# Side-chain changes in a minibinder against a Cytophagales four-helix bundle protein

The target is a four-helix bundle protein from Cytophagales.

Target sequence: MAKVTKFEDLKCWQLARKLTCEIFRMSREGELAKDFDTKSQFKRAGLSIMNNIAEGFGRYSNKDFLKFLDYSVASCLEVKSMSYVLLDVEYFSRDRIENLQSQTEETKATILALIKYLRNK

Starting binder sequence: SIEEELAAPLLVLFGSIGVAKRFSKEFSNAKTKEEAVEVFEEVVKEYEETGDGPLDDYLEDFKELFLKYAKRFQ

Modelled complex:
Amino acid sequence: MAKVTKFEDLKCWQLARKLTCEIFRMSREGELAKDFDTKSQFKRAGLSIMNNIAEGFGRYSNKDFLKFLDYSVASCLEVKSMSYVLLDVEYFSRDRIENLQSQTEETKATILALIKYLRNK
Amino acid sequence: SIEEELAAPLLVLFGSIGVAKRFSKEFSNAKTKEEAVEVFEEVVKEYEETGDGPLDDYLEDFKELFLKYAKRFQ
């Protein structure tokens, strides 16, 4: 039976990559581009989502994989949390922030689905 | 519930909340084994049209879950 042998094939990783790319695009725009500390944390949170998925996939056991997937979920929450400040300080329009939040929620939901799948296996 | 049991595997398979919800609802609405098989065939067709094949073991696990579900029509 063929198994998933590469983290690049995981849908949640693909979604996290796309989300991180959007975070990096946003970090080059307007007032956020000038807010060094905020954009650094924002980019780090995005990278943490995708990198924890990849690192957990490389572990030998499902228990270890699940632990890193939990870290990825926490980083999704961090991105969402920061998005409210970006809205409140008017770095981005409401539509742009709502699109980011929707993308983050779908990424998080797909990670949570993988967690549930691995626990039931 | 069948919707709860199938939603996570479908989301893993497709990476789309909309697709996962659609198929979960179609399964919960199936009233006969034949209707459930038709939904399963749609899942496979969608996977083949949108996937590049690397999740075949996840699809096989979904097939096993579907077979358990299909027994409920007896």

All structures and effects on binding reported here come from computation, not experiment.

## Valine in place of Leu11

With valine in place of Leu11 in the binder's first helix, the modelled interface is essentially unchanged. The shorter side chain still meets target Thr110 and Ala113 but misses Ala109, and binder Ile17 loses target Glu106. New packing by binder Val12 and Leu55 may compensate. The starting design remains the baseline.

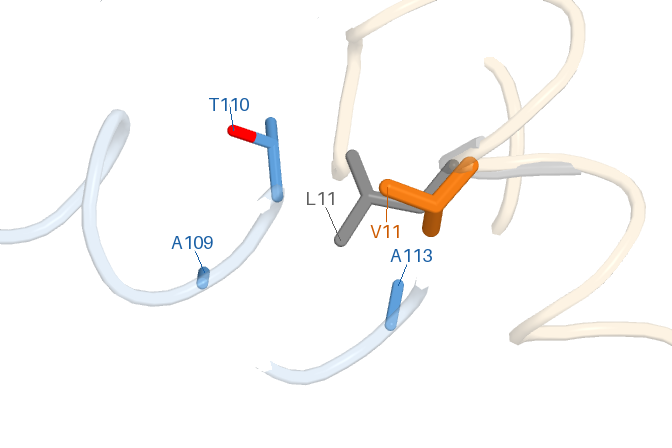
Valine (orange) in place of binder Leu11 (gray), with target Ala109, Thr110 and Ala113 (blue). Here and below, any dashes link polar atoms that lie close in one sampled model; a bond that most other predictions lack is treated as absent in the text.

## Tyrosine in place of Val12, phenylalanine in place of Leu13

The modelled interface deteriorates with these first-helix changes, and both are dropped. No reliable binding geometry emerges. Binder Val12 sits against target Ala113 and Leu114, where a ring may be too bulky, although the change at the peripheral Leu13 could also contribute.

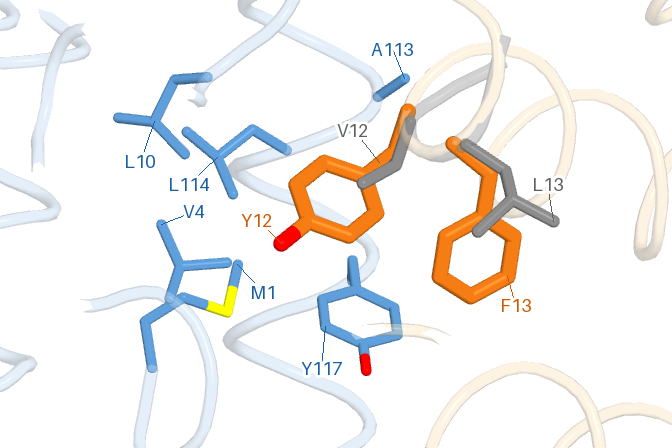
Binder Tyr12 and Phe13, with target Ala113, Leu114 and Tyr117.

## Glutamine in place of Leu55, lysine in place of Asp57

This step makes the modelled interface deteriorate sharply, leaving the binder's placement uncertain. In the baseline, which stands, binder loop residue Leu55 touches target Lys11, and fourth-helix Asp57 touches target Lys3. Lost hydrophobic packing and charge repulsion are both plausible causes.

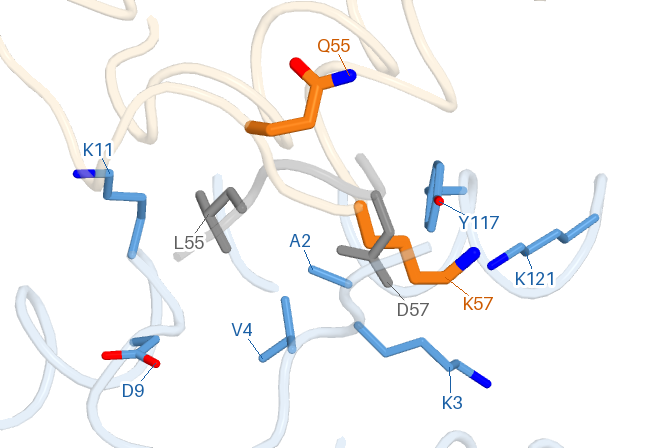
Binder Gln55 and Lys57 overlaid on the earlier pose, with target Lys3 and Lys11.

## Glutamate in place of Leu13, leucine in place of Tyr58

A large deterioration of the modelled interface follows, and neither change is kept. Binder Tyr58, in the fourth helix, spans target Val4, Leu10, Leu114 and Tyr117. Leucine may cover this hydrophobic patch poorly, but the variant cannot be placed reliably and Glu13 may share responsibility.

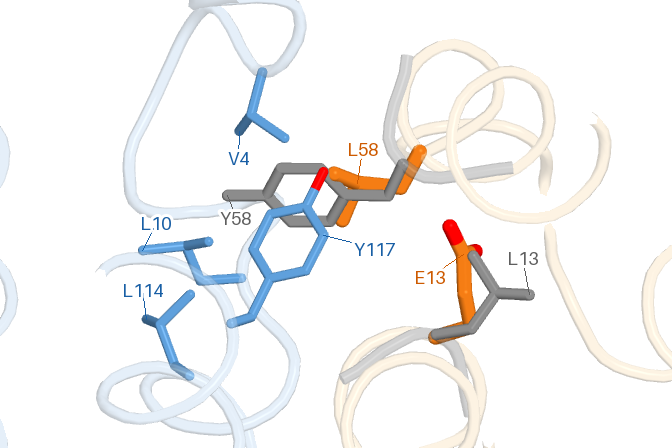
Binder Glu13 and Leu58, with target Val4, Leu10, Leu114 and Tyr117.

## Serine in place of Ala8, tyrosine in place of Glu60

The modelled interface holds roughly steady, so the baseline stays. In the binder's first helix, Ser8 only grazes target Ala113 and Lys116, where alanine packs, and binder Val12 loses target Leu114. Fourth-helix Tyr60 meets target Met1 just as glutamate does.

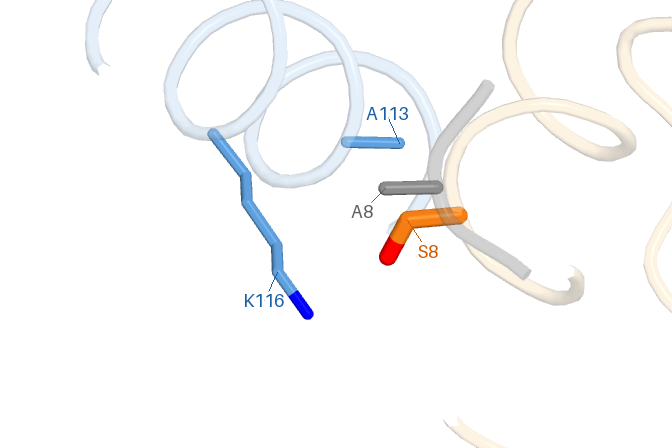
Serine in place of binder Ala8, with target Ala113 and Lys116.

## Histidine in place of Pro54, tryptophan in place of Asp57

Here the modelled interface deteriorates greatly, and the pair is discarded. Binder loop residue Pro54 normally rests on target Asp9, and binder Asp57 on target Lys3. Larger rings might crowd this polar region, though there is no dependable structure to confirm it.

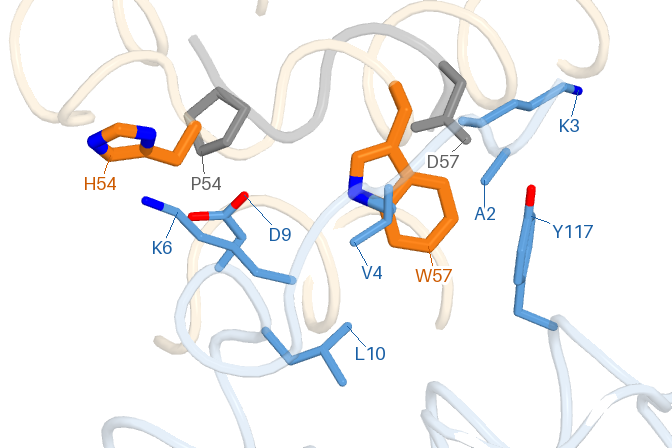
Binder His54 and Trp57, with target Lys3, Lys6 and Asp9.

## Asparagine in place of Asp57, tyrosine in place of Asp61

These fourth-helix changes cause the modelled interface to deteriorate severely, with no clear docking arrangement. In the retained baseline, binder Asp61 hydrogen-bonds to target Tyr117 and forms a salt bridge with target Lys121. Both changes remove negative charge near target lysines, which may explain the loss.

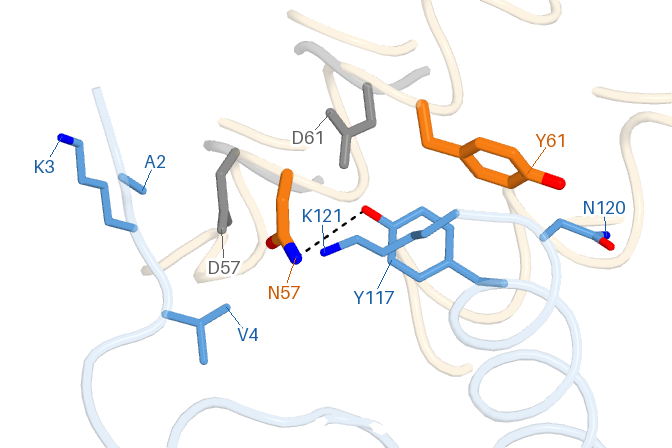
Binder Asn57 and Tyr61, with target Lys3, Tyr117 and Lys121.

## Lysine in place of Pro54

With lysine in place of Pro54 in the binder's loop, the modelled interface improves, and this design becomes the baseline. Lysine lies against target Asp9, as proline does. Charge attraction or a freer backbone could help, but no new salt bridge appears, and the contacts leave the gain unexplained.

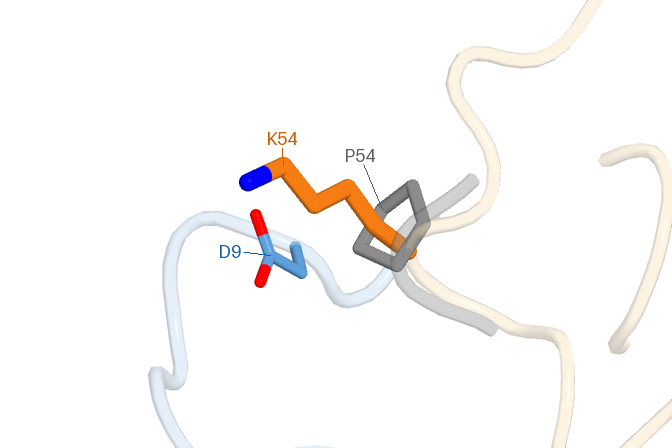
Lysine in place of binder Pro54, with target Asp9.

## Threonine in place of Ala8, tyrosine in place of Leu11

The modelled interface deteriorates steeply, and the baseline is kept. Binder Ala8 faces target Ala113, while binder Leu11 covers target Ala109, Thr110 and Ala113. Such small residues let helices approach closely, so added bulk may force them apart, although the variant's geometry is unresolved.

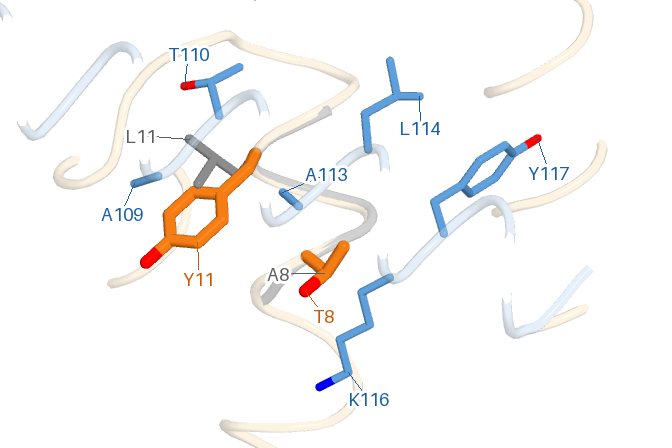
Binder Thr8 and Tyr11 overlaid on the earlier pose, with target Ala109, Thr110 and Ala113.

## Valine in place of Ile17, aspartate in place of Tyr58

This pair brings a major deterioration of the modelled interface and is set aside. No trustworthy complex is predicted. Aspartate would put a charge against the hydrophobic patch beneath binder Tyr58, while shortening second-helix Ile17 could loosen its packing on target Glu106 and Ala109.

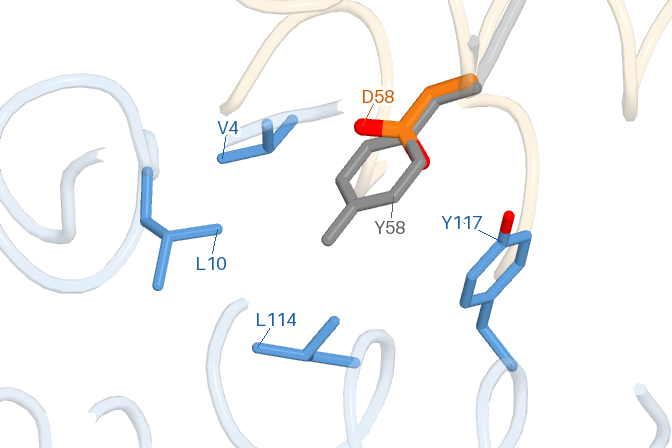
Binder Asp58 overlaid on the earlier pose, with target Val4, Leu10, Leu114 and Tyr117.

## Glutamate in place of Lys54, leucine in place of Tyr58

The modelled interface deteriorates heavily, leaving the binder without a settled position and the baseline intact. Glutamate could repel target Asp9, and leucine removes the ring that meets target Val4, Leu10 and Tyr117. Both steps containing binder Leu58 fare badly, but neither isolates it.

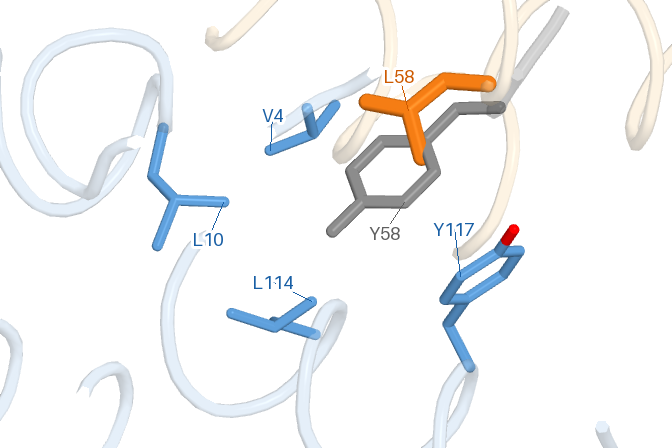
Leucine in place of binder Tyr58, with target Val4, Leu10, Leu114 and Tyr117.

## Leucine in place of Pro9, methionine in place of Val12

With these first-helix changes the modelled interface improves greatly, and both enter the baseline. Binder Leu9 reaches target Tyr117, whereas proline has no consistent contact. Binder Met12 keeps valine's contacts with target Ala113 and Leu114 and also reaches Tyr117. Nearby, binder Glu4 gains a salt bridge to target Lys116, and binder Glu5 meets target Asn120. Wider hydrophobic coverage and a more regular helix without proline may both contribute.

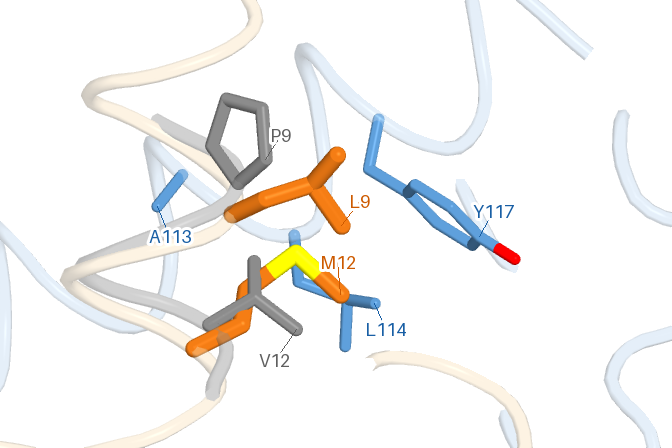
Binder Leu9 and Met12, with target Ala113, Leu114 and Tyr117.

## Glutamine in place of Leu11

Glutamine in place of binder Leu11 makes the modelled interface deteriorate, so leucine stays. Glutamine preserves the packing on target Ala109, Thr110 and Ala113 and adds a hydrogen bond to Thr110, but binder Asp57 loses its hydrogen bond to the backbone of target Val4. The new bond may not repay the cost of burying a polar amide.

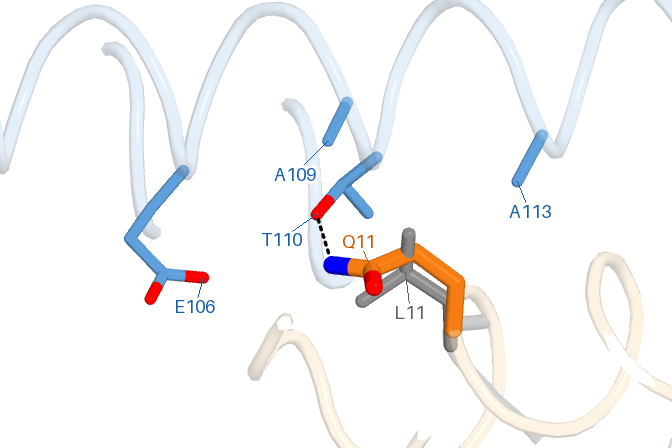
Glutamine in place of binder Leu11, with target Ala109, Thr110 and Ala113.

## Tyrosine in place of Met12, glutamine in place of Phe14

A sharp deterioration of the modelled interface results, with no credible placement, and neither change is retained. A rigid ring may not fit where flexible binder Met12 meets target Ala113, Leu114 and Tyr117. Binder Phe14 only brushes target Lys11 but might support the binder's own fold.

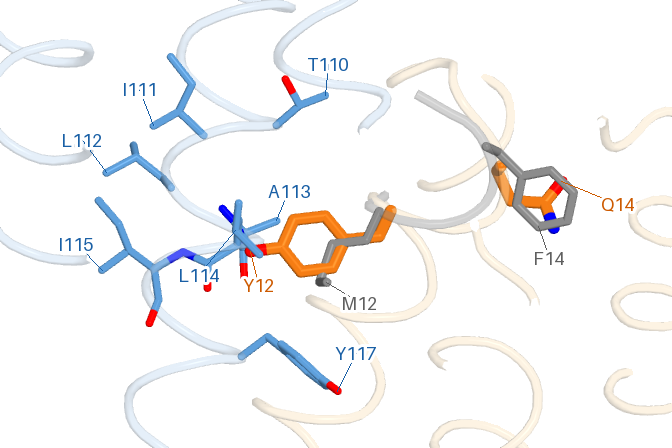
Binder Tyr12 and Gln14 overlaid on the earlier pose, with target Ala113, Leu114 and Tyr117.

## Tryptophan in place of Leu13

The modelled interface deteriorates greatly with tryptophan in place of binder Leu13, and the baseline stands. Either side chain scarcely reaches target Lys11, so the effect appears indirect. Binder Leu55 loses target Lys11, and binder Asp57 loses its hydrogen bond to the target Val4 backbone. Binder Lys54 gains a salt bridge to target Asp9 and moves clear of target Lys6, apparently without compensating.

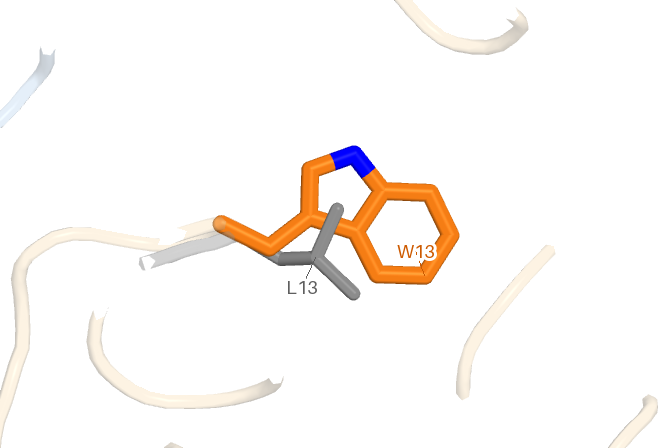
Tryptophan in place of binder Leu13, with no target residue near enough to draw.

## Leucine in place of Glu5, tryptophan in place of Tyr58

In this step the modelled interface improves, and both changes join the baseline. First-helix Leu5 keeps the contact with target Asn120 and adds target Lys116. Binder Trp58 retains target Val4, Leu10 and Tyr117 while exchanging Ala2 for Leu114. Either change could supply the gain through added nonpolar packing.

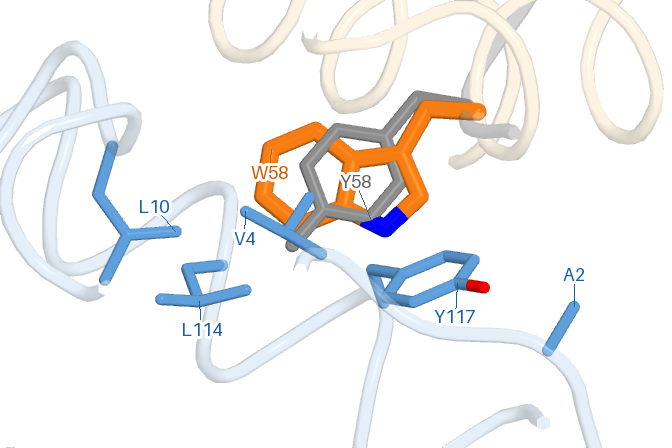
Tryptophan in place of binder Tyr58, with target Val4, Leu10, Leu114 and Tyr117.

## Glutamate in place of Leu9, tryptophan in place of Met12

The modelled interface deteriorates severely, and the pair is dropped. Binder Leu9 and Met12 both lie against target Tyr117. A charge at the former and a bulky ring at the latter could each disrupt this packing, though the variant's orientation is too uncertain to tell.

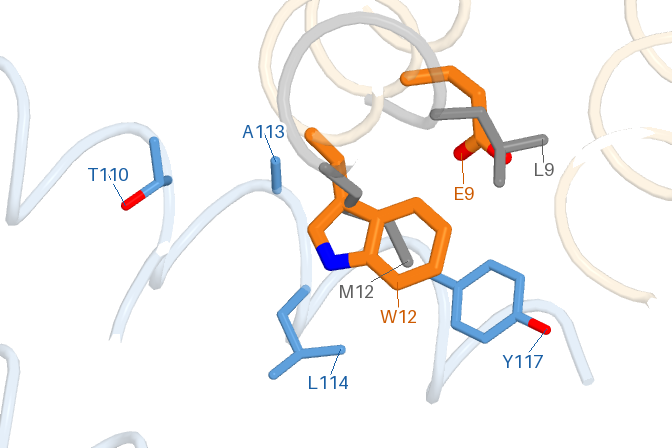
Binder Glu9 and Trp12, with target Ala113, Leu114 and Tyr117.

## Tryptophan in place of Asp61

Tryptophan in place of binder Asp61 produces a large deterioration of the modelled interface and is not adopted. It still touches target Tyr117, but the hydrogen bond is gone. A small polar acceptor seems to matter here, consistent with the earlier step containing binder Tyr61.

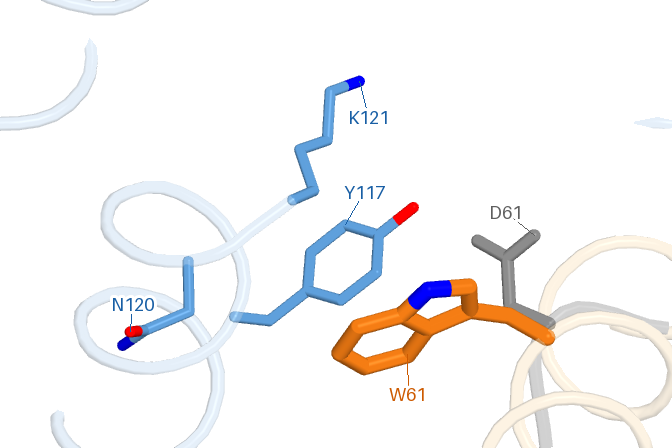
Tryptophan in place of binder Asp61, with target Tyr117, Asn120 and Lys121.

## Aspartate in place of Ile17

With aspartate in place of binder Ile17, the modelled interface deteriorates sharply, so isoleucine stays. The backbone hydrogen bond to target Glu106 disappears, along with packing on Glu106 and Ala109. Binder Ser16 now meets Glu106, but binder Leu11 loses target Ala109 and Thr110. Repulsion between the acidic side chains may open this end of the interface.

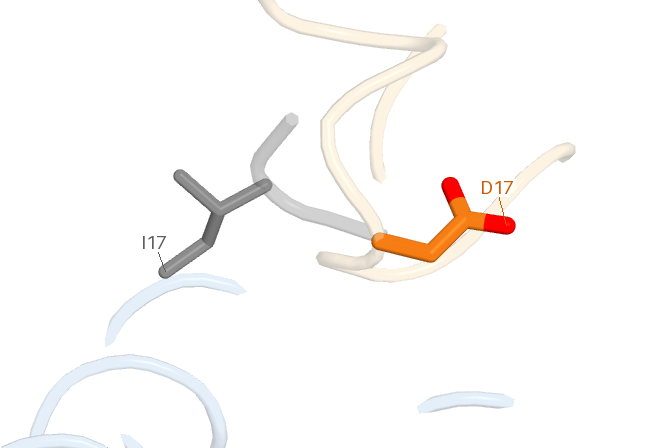
Aspartate in place of binder Ile17, with the earlier binder overlaid on the new pose and no target residue near enough to draw.

## The resulting design

The best design carries Leu5, Leu9, Met12, Lys54 and Trp58. Its modelled interface improves greatly on that of the starting design and is predicted with confidence.

Final binder sequence: SIEELLAALLLMLFGSIGVAKRFSKEFSNAKTKEEAVEVFEEVVKEYEETGDGKLDDWLEDFKELFLKYAKRFQ

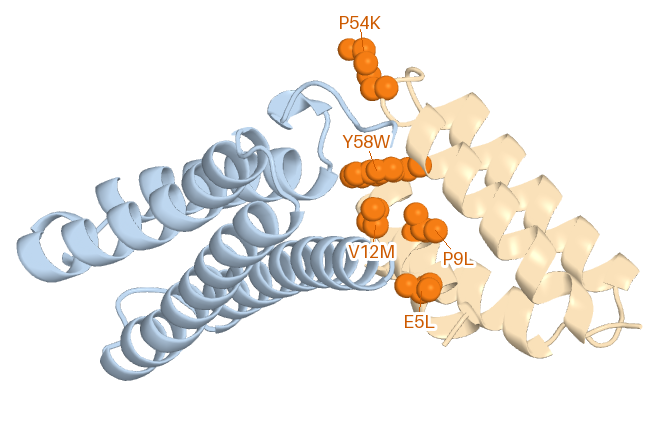
The final complex, with the target pale blue, the binder pale orange and side chains that differ from the start as orange spheres.

## What the predictions favor

The predictions favor hydrophobic coverage of target Ala113, Leu114 and Tyr117 and the adjoining Val4 and Leu10. The binder supplies this with aliphatic Leu9, flexible Met12 and a large aromatic residue at 58. Designs with a ring at 12, glutamate at 9, or leucine or aspartate at 58 fare poorly, although all this evidence comes from paired changes.

Single changes give firmer guidance. They favor a moderate aliphatic side chain at binder position 11, isoleucine over aspartate at 17 beside target Glu106, and Asp61 as a hydrogen-bond partner for target Tyr117. Lysine is preferred to proline at binder position 54, and tryptophan is best avoided at 13, despite its minimal target contact.

More tentatively, the predictions favor keeping binder position 8 small, retaining binder Leu55 and Asp57 against the target's N-terminal segment, and placing binder Glu4 and Leu5 beside target Lys116. Overall, they favor closely fitted nonpolar side chains at the centre of the interface, with charged groups kept to its edges.